The target was a DUF3168 domain-containing protein from Bacteroidota.

Target sequence: MALKTSFDTDALLYGILSRSPLKAALSGGIYVGDDRPDDSAAEDVVINTLALTQEYHPQRGVSNVNVYVSDKAVRVGGAEQFVADRVRLRMLTDMAVEELRAAHVTGLALTIESQTVLKAEGVRQHFTNIRVSWNIQG

Starting minibinder sequence: SQEEQDASEERDSKDLLVWMMHKARRAGEPDLDVIRERSIKAFHGYPPEASEKVFRKFLRNLERALEEYAQ

Computed backbone of the complex, before any changes:
Amino acid sequence: MALKTSFDTDALLYGILSRSPLKAALSGGIYVGDDRPDDSAAEDVVINTLALTQEYHPQRGVSNVNVYVSDKAVRVGGAEQFVADRVRLRMLTDMAVEELRAAHVTGLALTIESQTVLKAEGVRQHFTNIRVSWNIQG
Amino acid sequence: SQEEQDASEERDSKDLLVWMMHKARRAGEPDLDVIRERSIKAFHGYPPEASEKVFRKFLRNLERALEEYAQ
Repeated sequence: MALKTSFDTDALLYGILSRSPLKAALSGGIYVGDDRPDDSAAEDVVINTLALTQEYHPQRGVSNVNVYVSDKAVRVGGAEQFVADRVRLRMLTDMAVEELRAAHVTGLALTIESQTVLKAEGVRQHFTNIRVSWNIQG
Repeated sequence: SQEEQDASEERDSKDLLVWMMHKARRAGEPDLDVIRERSIKAFHGYPPEASEKVFRKFLRNLERALEEYAQ
């Protein structure tokens, strides 16, 4: 079997998530890498394969799945401030994780390695970084 | 505001219902009472303190979805 490329792992994640309820719930879209509009303030998912070995099988790799959610405006002491919408983050993140865990592709193991909630730079959003690892037997 | 909170809760409850029915279909779950019970438990977990108005609307939508699922 031919070795998979980082474009193949991006396409696989895109397909898994695009066919899921997460796609319907997002106010924006699912994107690979820089395809996310620079000025997006929508709920988006961004997929990025960071590495995938190219020597022989089994191949090992790592991808990020970032789930973006807009901050909530809250009033604290008469001042408006922006905080993570943790209910919405949890719901969309749980949808993504469940679809990734339920995915079955022959010869491929996809594992959730970690997740972290981070503040997005330059936009009033937070995102969950879901790090996934690959083992591709061929 | 209350209007923003209600809209957010309503959005979340609709997305939750779609997700719960998707999981039931993937599992091939034949028992509608099981799907109902799981969906109600999930509703109280997301969002944990939704208004009574939103919950009653969720229940109406859930029953409609179960009718469609049984077909």

All structures here were computed, and every statement about binding rests on a prediction for the interface rather than on a measurement.

The first variant combined p.Arg11Ser and p.Met20Gln in the binder's first helix. Arg11 had formed salt bridges with target Glu43 and Asp85 while lying against target Arg88, despite their like charges; Met20 had no steady contact. The variant was predicted to bind much more weakly than the starting design, which remained the baseline. Neither new residue engaged the target, and binder Lys23 stopped packing against target Glu98. Losing the arginine's salt bridges was the likelier cause, though the mutations were not separated.

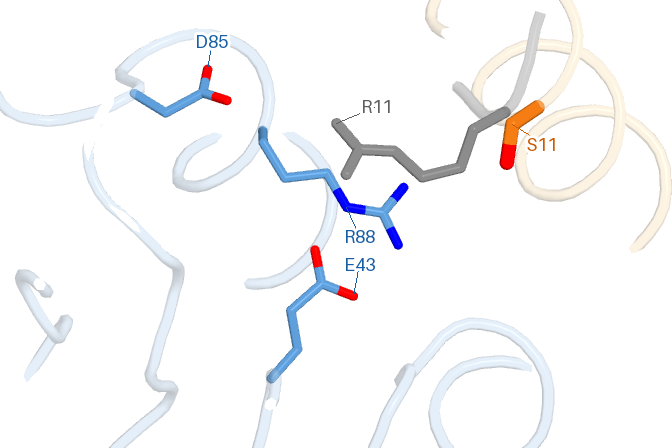
The p.Arg11Ser site with target Glu43, Asp85 and Arg88, showing the old side chain in gray, the new one in orange and target residues in blue. These views use one predicted model apiece and draw its polar contacts as dashes; only those that persist from model to model count as bonds in the text.

Next, p.Arg11Asp was paired with p.Asp15Trp. Asp15, a helical turn beyond Arg11, had touched target Ala25 and formed a salt bridge with target Arg88. Much weaker binding was predicted, and the model could not place the binder reliably. An acid facing acidic partners and a bulky ring replacing a small charged group were both plausible liabilities.

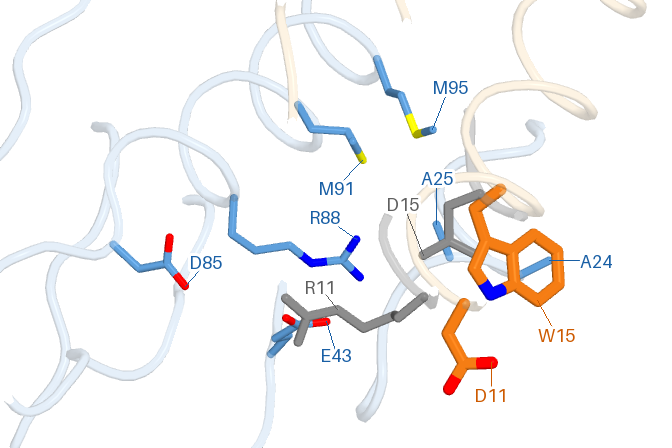
The p.Arg11Asp and p.Asp15Trp sites, with target residues including Ala25, Glu43, Asp85 and Arg88.

The mutation p.Trp19Ile came alone. Trp19 had rested on target Pro21, Asp94, Met95 and Glu98, with a hydrogen bond to Glu98. This variant was predicted to bind far more weakly and had no dependable docked position. Isoleucine kept the hydrophobic character, but probably could not cover the surface spanned by the broad indole ring.

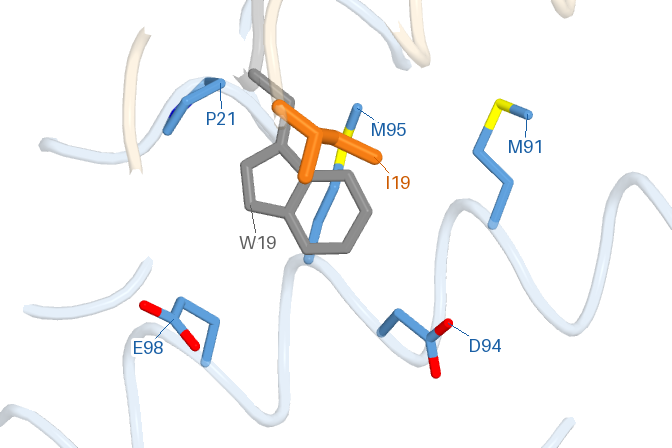
The p.Trp19Ile site with target Pro21, Met91, Asp94, Met95 and Glu98.

In another variant, p.Arg11Lys changed the partner of target Glu43 and Asp85, while p.Pro48Glu changed a binder loop residue that only grazed target Val87. The pair was predicted to bind more weakly. Glu48 still grazed Val87, whereas Lys11 lost the salt bridges and hydrogen-bonded to the backbone of target Ala25, remaining near Arg88. Positive charge alone apparently did not reproduce arginine's contacts, although the loop mutation could also have contributed.

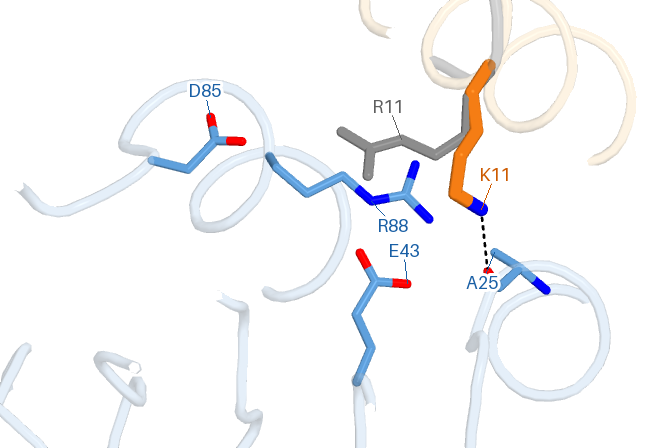
The p.Arg11Lys site with target Ala25, Glu43, Asp85 and Arg88.

Then p.Arg11Trp was combined with p.His22Val. Arg11 had reached the target's acidic pair, and His22 had touched target Pro21 and hydrogen-bonded to Glu99. The prediction was for much weaker binding. Trp11 merely brushed target Val87, and Val22 retained only the Pro21 contact. Binder Asp12 also left target Met91, while the backbone of binder Gly45 gained a hydrogen bond to target Arg90. Both mutations had removed polar interactions, and either loss might have mattered.

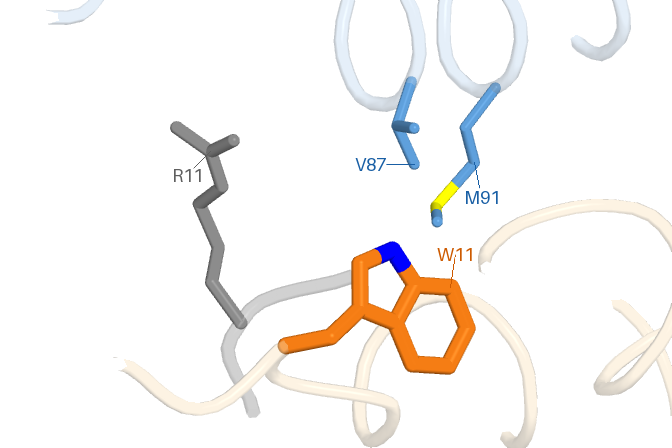
The p.Arg11Trp site with target Val87 and Met91, with the old binder superimposed on the new pose.

The following variant carried p.Asp12Asn and p.Lys23Leu. Asp12 had formed a salt bridge with target Arg88 and touched Met91; Lys23 had lain against target Glu98 and formed a salt bridge with it. This design was predicted to bind more tightly and became the baseline, carrying both mutations forward. Asn12 hydrogen-bonded to Arg88 and kept the Met91 contact, and Leu23 still packed against Glu98. Neutral groups may have preserved the fit at a lower cost of shedding water, but neither mutation could be credited individually.

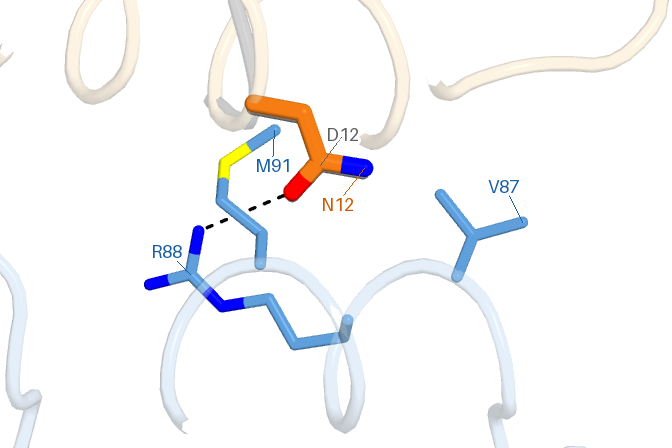
The p.Asp12Asn site with target Val87, Arg88 and Met91.

On that background, p.Asp15Arg accompanied p.Tyr46Phe. Asp15 had paired with target Arg88, while Tyr46, in the binder's loop, had lain against target Arg90, Met91 and Asp94 and hydrogen-bonded to Asp94. Predicted binding was much weaker, with no trustworthy arrangement of the complex. Repulsion from Arg88 or loss of the tyrosine hydroxyl could have been responsible.

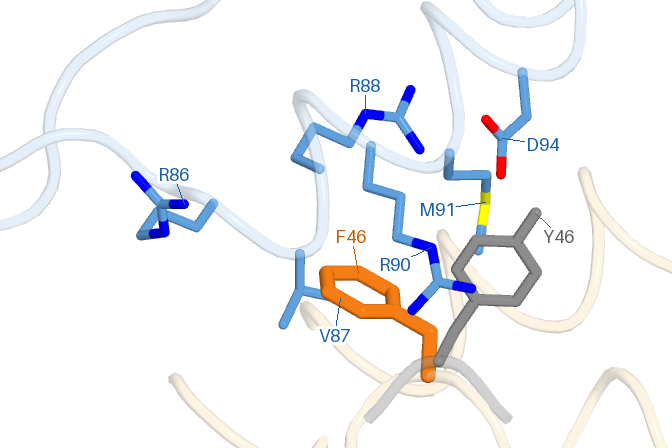
The p.Tyr46Phe site with target residues including Arg90, Met91 and Asp94, with the variant superimposed on the earlier pose.

The mutations p.Trp19Ser and p.Tyr46Glu replaced the aromatic residues that had covered target Pro21, Met95 and Glu98 on one side and Arg90 and Met91 on the other, both touching Asp94. The variant was predicted to bind far more weakly, and its placement was uncertain. Serine presumably left much of the tryptophan's surface uncovered, while glutamate risked repelling Asp94.

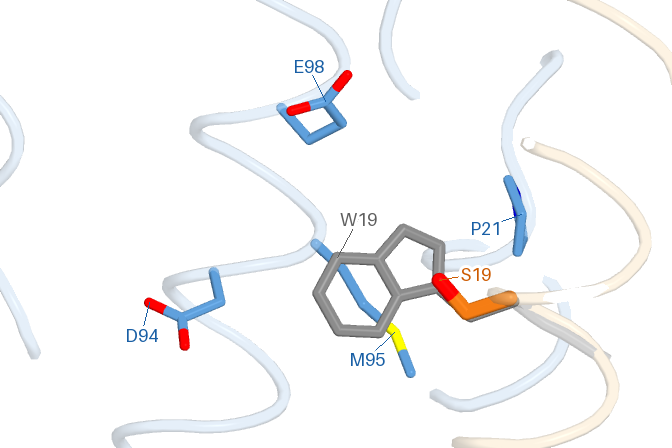
The p.Trp19Ser site with target Pro21, Asp94, Met95 and Glu98, with the variant overlaid on the earlier pose.

With p.Asp15Thr, only the residue touching target Ala25 and pairing with Arg88 was changed. Tighter binding was predicted, and the mutation joined the baseline. Thr15 hydrogen-bonded to Arg88 and packed against target Met91 and Met95. Threonine probably suited this mixed surface because its hydroxyl could satisfy the arginine while its methyl group offered a nonpolar face to the methionines.

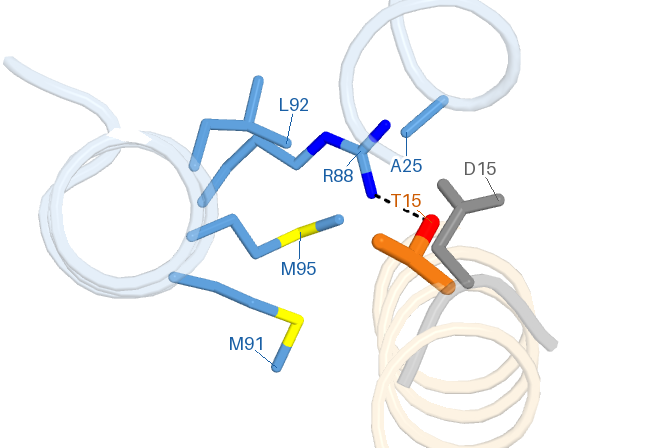
The p.Asp15Thr site with target Ala25, Arg88, Met91, Leu92 and Met95.

In the loop, p.Pro48Ile replaced the proline that had skimmed target Val87. The design was predicted to bind much more weakly. Ile48 did pack against target Met91, so the contacts did not explain the result; proline may have been holding the loop in a useful shape.

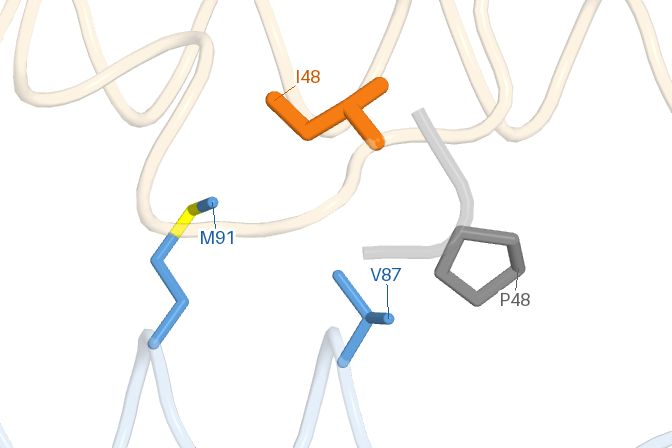
The p.Pro48Ile site with target Val87 and Met91, with the old binder overlaid on the new pose.

Next came p.Thr15Met with p.Tyr46Phe. Thr15 had hydrogen-bonded to target Arg88 beside the methionines, and Tyr46 to target Asp94. Much weaker binding was predicted, and no reliable complex emerged. Each mutation removed a bonding hydroxyl, but because Phe46 again came with a change at position 15, its own effect remained unknown.

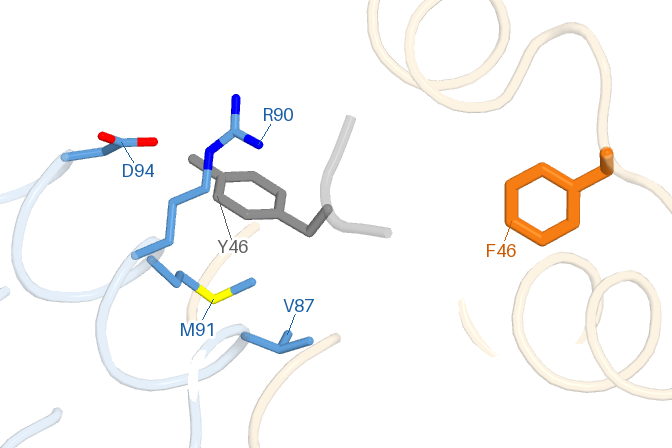
The p.Tyr46Phe site with target Val87, Arg90, Met91 and Asp94, with the variant placed on the earlier pose.

The mutation p.Pro47Ala altered a loop residue that had only lightly touched target Val87 and Arg90. It was predicted to bind about as tightly as the baseline and was not retained. Ala47 made no lasting contact, the binder's Gly45 backbone gained a hydrogen bond to target Arg90, and binder Arg11 stopped packing against target Arg88. This proline seemed to matter less than its neighbor at position 48.

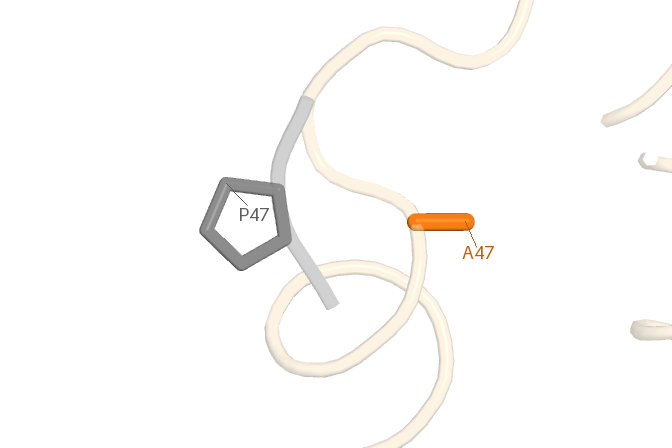
The p.Pro47Ala site, with the old binder overlaid on the new pose and no target residue close enough to draw.

Another variant joined p.Arg11Tyr to p.Tyr46Glu. In this baseline, Arg11 had paired with target Glu43 and lain against Arg88, while Tyr46 had covered target Arg90, Met91 and Asp94. The combination was predicted to bind far more weakly and could not be docked with confidence. Plausible causes were the missing positive charge near Glu43 and an acid replacing the ring beside Asp94.

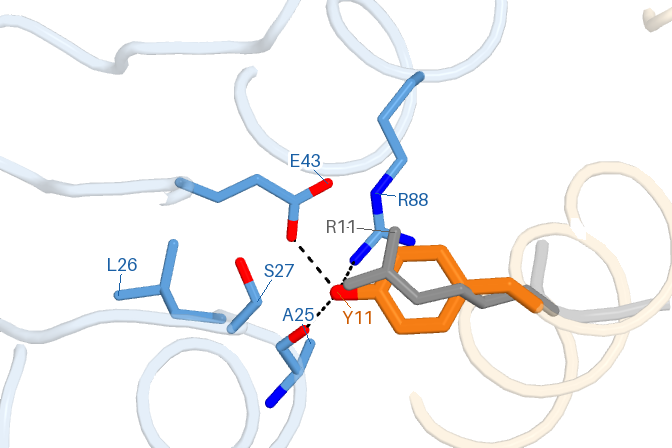
The p.Arg11Tyr site with target Ala25, Leu26, Ser27, Glu43 and Arg88.

With p.Asn12Glu, the mutation fell on a residue that had hydrogen-bonded to target Arg88 and touched Met91. Predicted binding became much weaker. Glu12 retained the Met91 contact but formed no salt bridge with Arg88, and its charge lay near target Asp85. Since the shorter aspartate had paired with Arg88, the trouble was probably where the longer side chain put its charge.

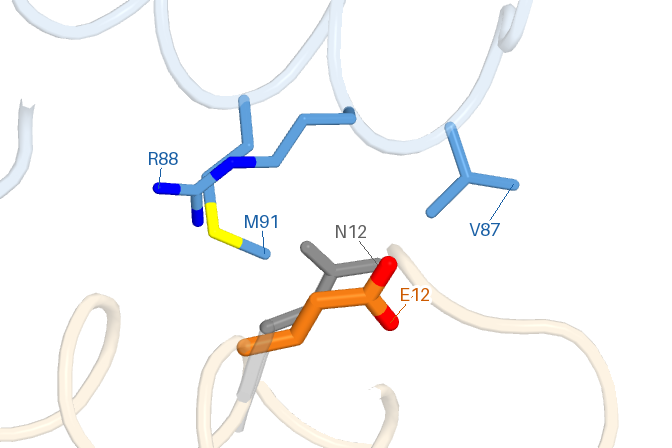
The p.Asn12Glu site with target Val87, Arg88 and Met91.

The mutation p.Leu16Ile changed a helix residue that had packed against target Met91. This variant was predicted to bind more weakly. Ile16 touched the same methionine, leaving no obvious explanation in the contacts. Branching close to the backbone may have suited the helix or the local packing less well.

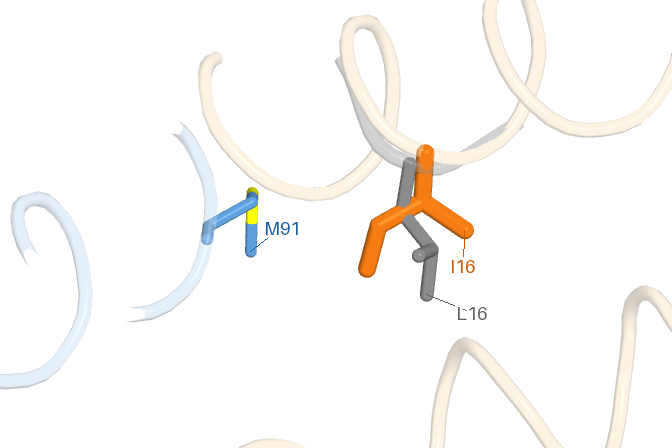
The p.Leu16Ile site with target Met91.

Farther along the helix, p.Arg26Tyr replaced an arginine that had formed salt bridges with target Glu98 and Glu99. The prediction was for far weaker binding. Tyr26 only brushed target Ala102, and binder Tyr46 no longer packed against target Asp94. Leaving the glutamates without their positive partner was the likely cause.

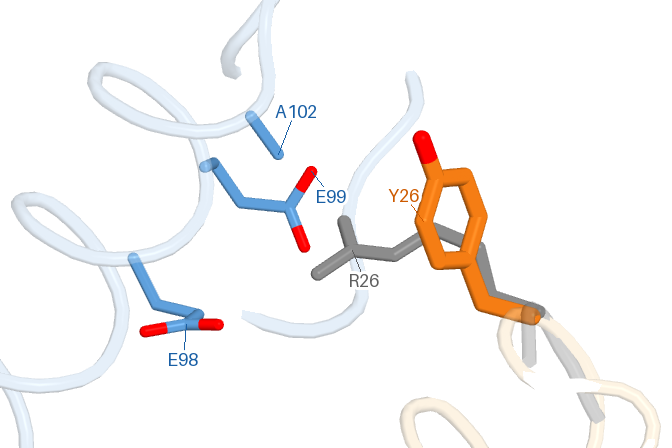
The p.Arg26Tyr site with target Glu98, Glu99 and Ala102.

The same arginine, partner to target Glu98 and Glu99, was changed by p.Arg26His. This design was also predicted to bind much more weakly. His26 made no persistent contact, although the binder's Gly45 backbone gained a hydrogen bond to target Arg90. Shorter and usually neutral, histidine probably lacked both the reach and the charge needed here.

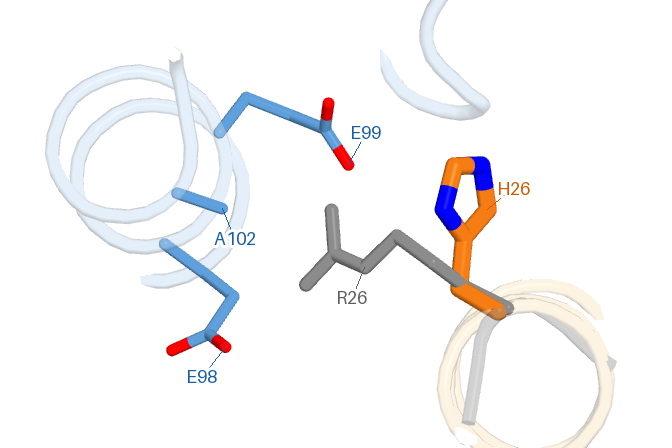
The p.Arg26His site with target Glu98, Glu99 and Ala102.

Then p.Asn12Gln was combined with p.Pro47Ala. Asn12 had engaged target Arg88 and Met91, and Pro47 had grazed target Val87 and Arg90. Weaker binding was predicted. Gln12 kept the asparagine's contacts and added a hydrogen bond to the Val87 backbone, while Ala47 made no steady contact. However, binder Arg11 stopped packing against target Arg88, and binder Trp19 exchanged its contact with target Glu98 for one with Met91. Because p.Pro47Ala alone had changed little, the longer glutamine was the likelier cause, perhaps by shifting the helix.

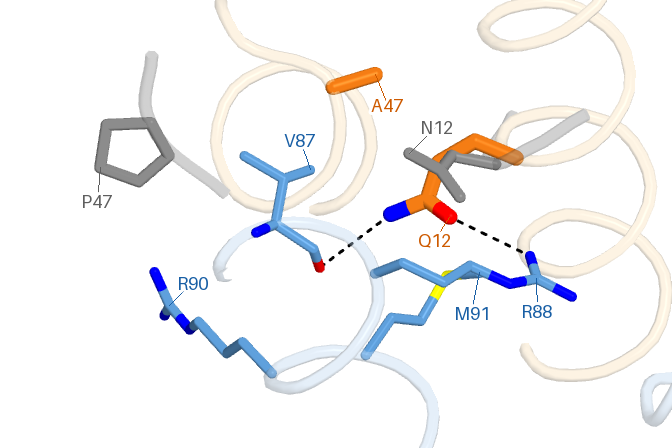
The p.Asn12Gln and p.Pro47Ala sites with target Val87, Arg88, Arg90 and Met91.

The mutation p.Thr15Ile replaced the threonine that had hydrogen-bonded to target Arg88 and touched Met91 and Met95. It was predicted to bind much more weakly. Ile15 kept the methionine contacts and reached target Ala25, but could not hydrogen-bond to Arg88. Extra nonpolar surface apparently did not make up for that loss.

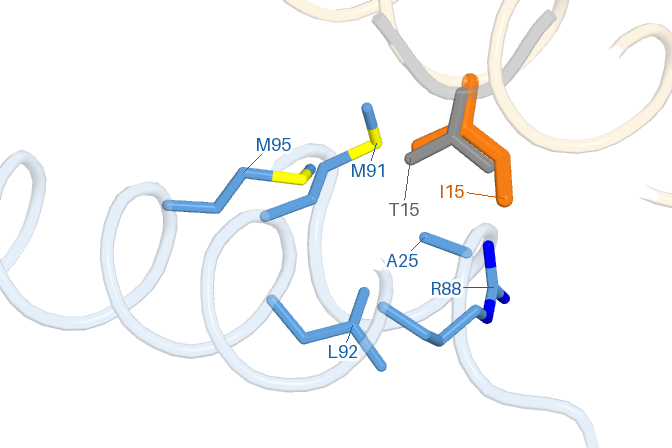
The p.Thr15Ile site with target Ala25, Arg88, Met91, Leu92 and Met95.

The best design overall therefore carried p.Asp12Asn, p.Asp15Thr and p.Lys23Leu. It had a confidently modelled interface and was predicted to bind much more tightly than the starting minibinder.

Final sequence: SQEEQDASEERNSKTLLVWMMHLARRAGEPDLDVIRERSIKAFHGYPPEASEKVFRKFLRNLERALEEYAQ

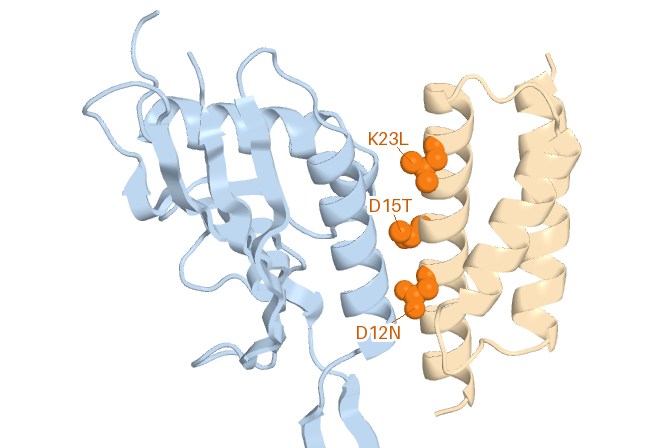
The whole final complex, with the target in pale blue, the binder in pale orange and the side chains that differ from the start as orange spheres.

Taken together, the predictions favored a binder helix with an arginine at each end of its contact surface: Arg11 for target Glu43, and Arg26 for target Glu98 and Glu99. The evidence was firmer for Arg26, since Arg11 was never changed alone. Between them, the best design placed the short, neutral, polar Asn12 and Thr15 where they could hydrogen-bond to target Arg88 and still pack against the neighboring methionine surface. Leu16 was preferred against target Met91, and the broad ring of Trp19 over target Asp94, Met95 and Glu98. Binder His22, Leu23 and Tyr46 completed the interface, with the histidine bonded to target Glu99, the leucine against Glu98 and the tyrosine bonded to Asp94, although none was tested in isolation.

The predictions argued against longer side chains at binder position 12, a purely nonpolar one at 15, a smaller one at 19, loss of either arginine, and replacement of Pro48 despite its slight contact. They favored compact side chains that satisfied the target's polar groups while packing on its methionines, and an added contact did not by itself bring tighter predicted binding.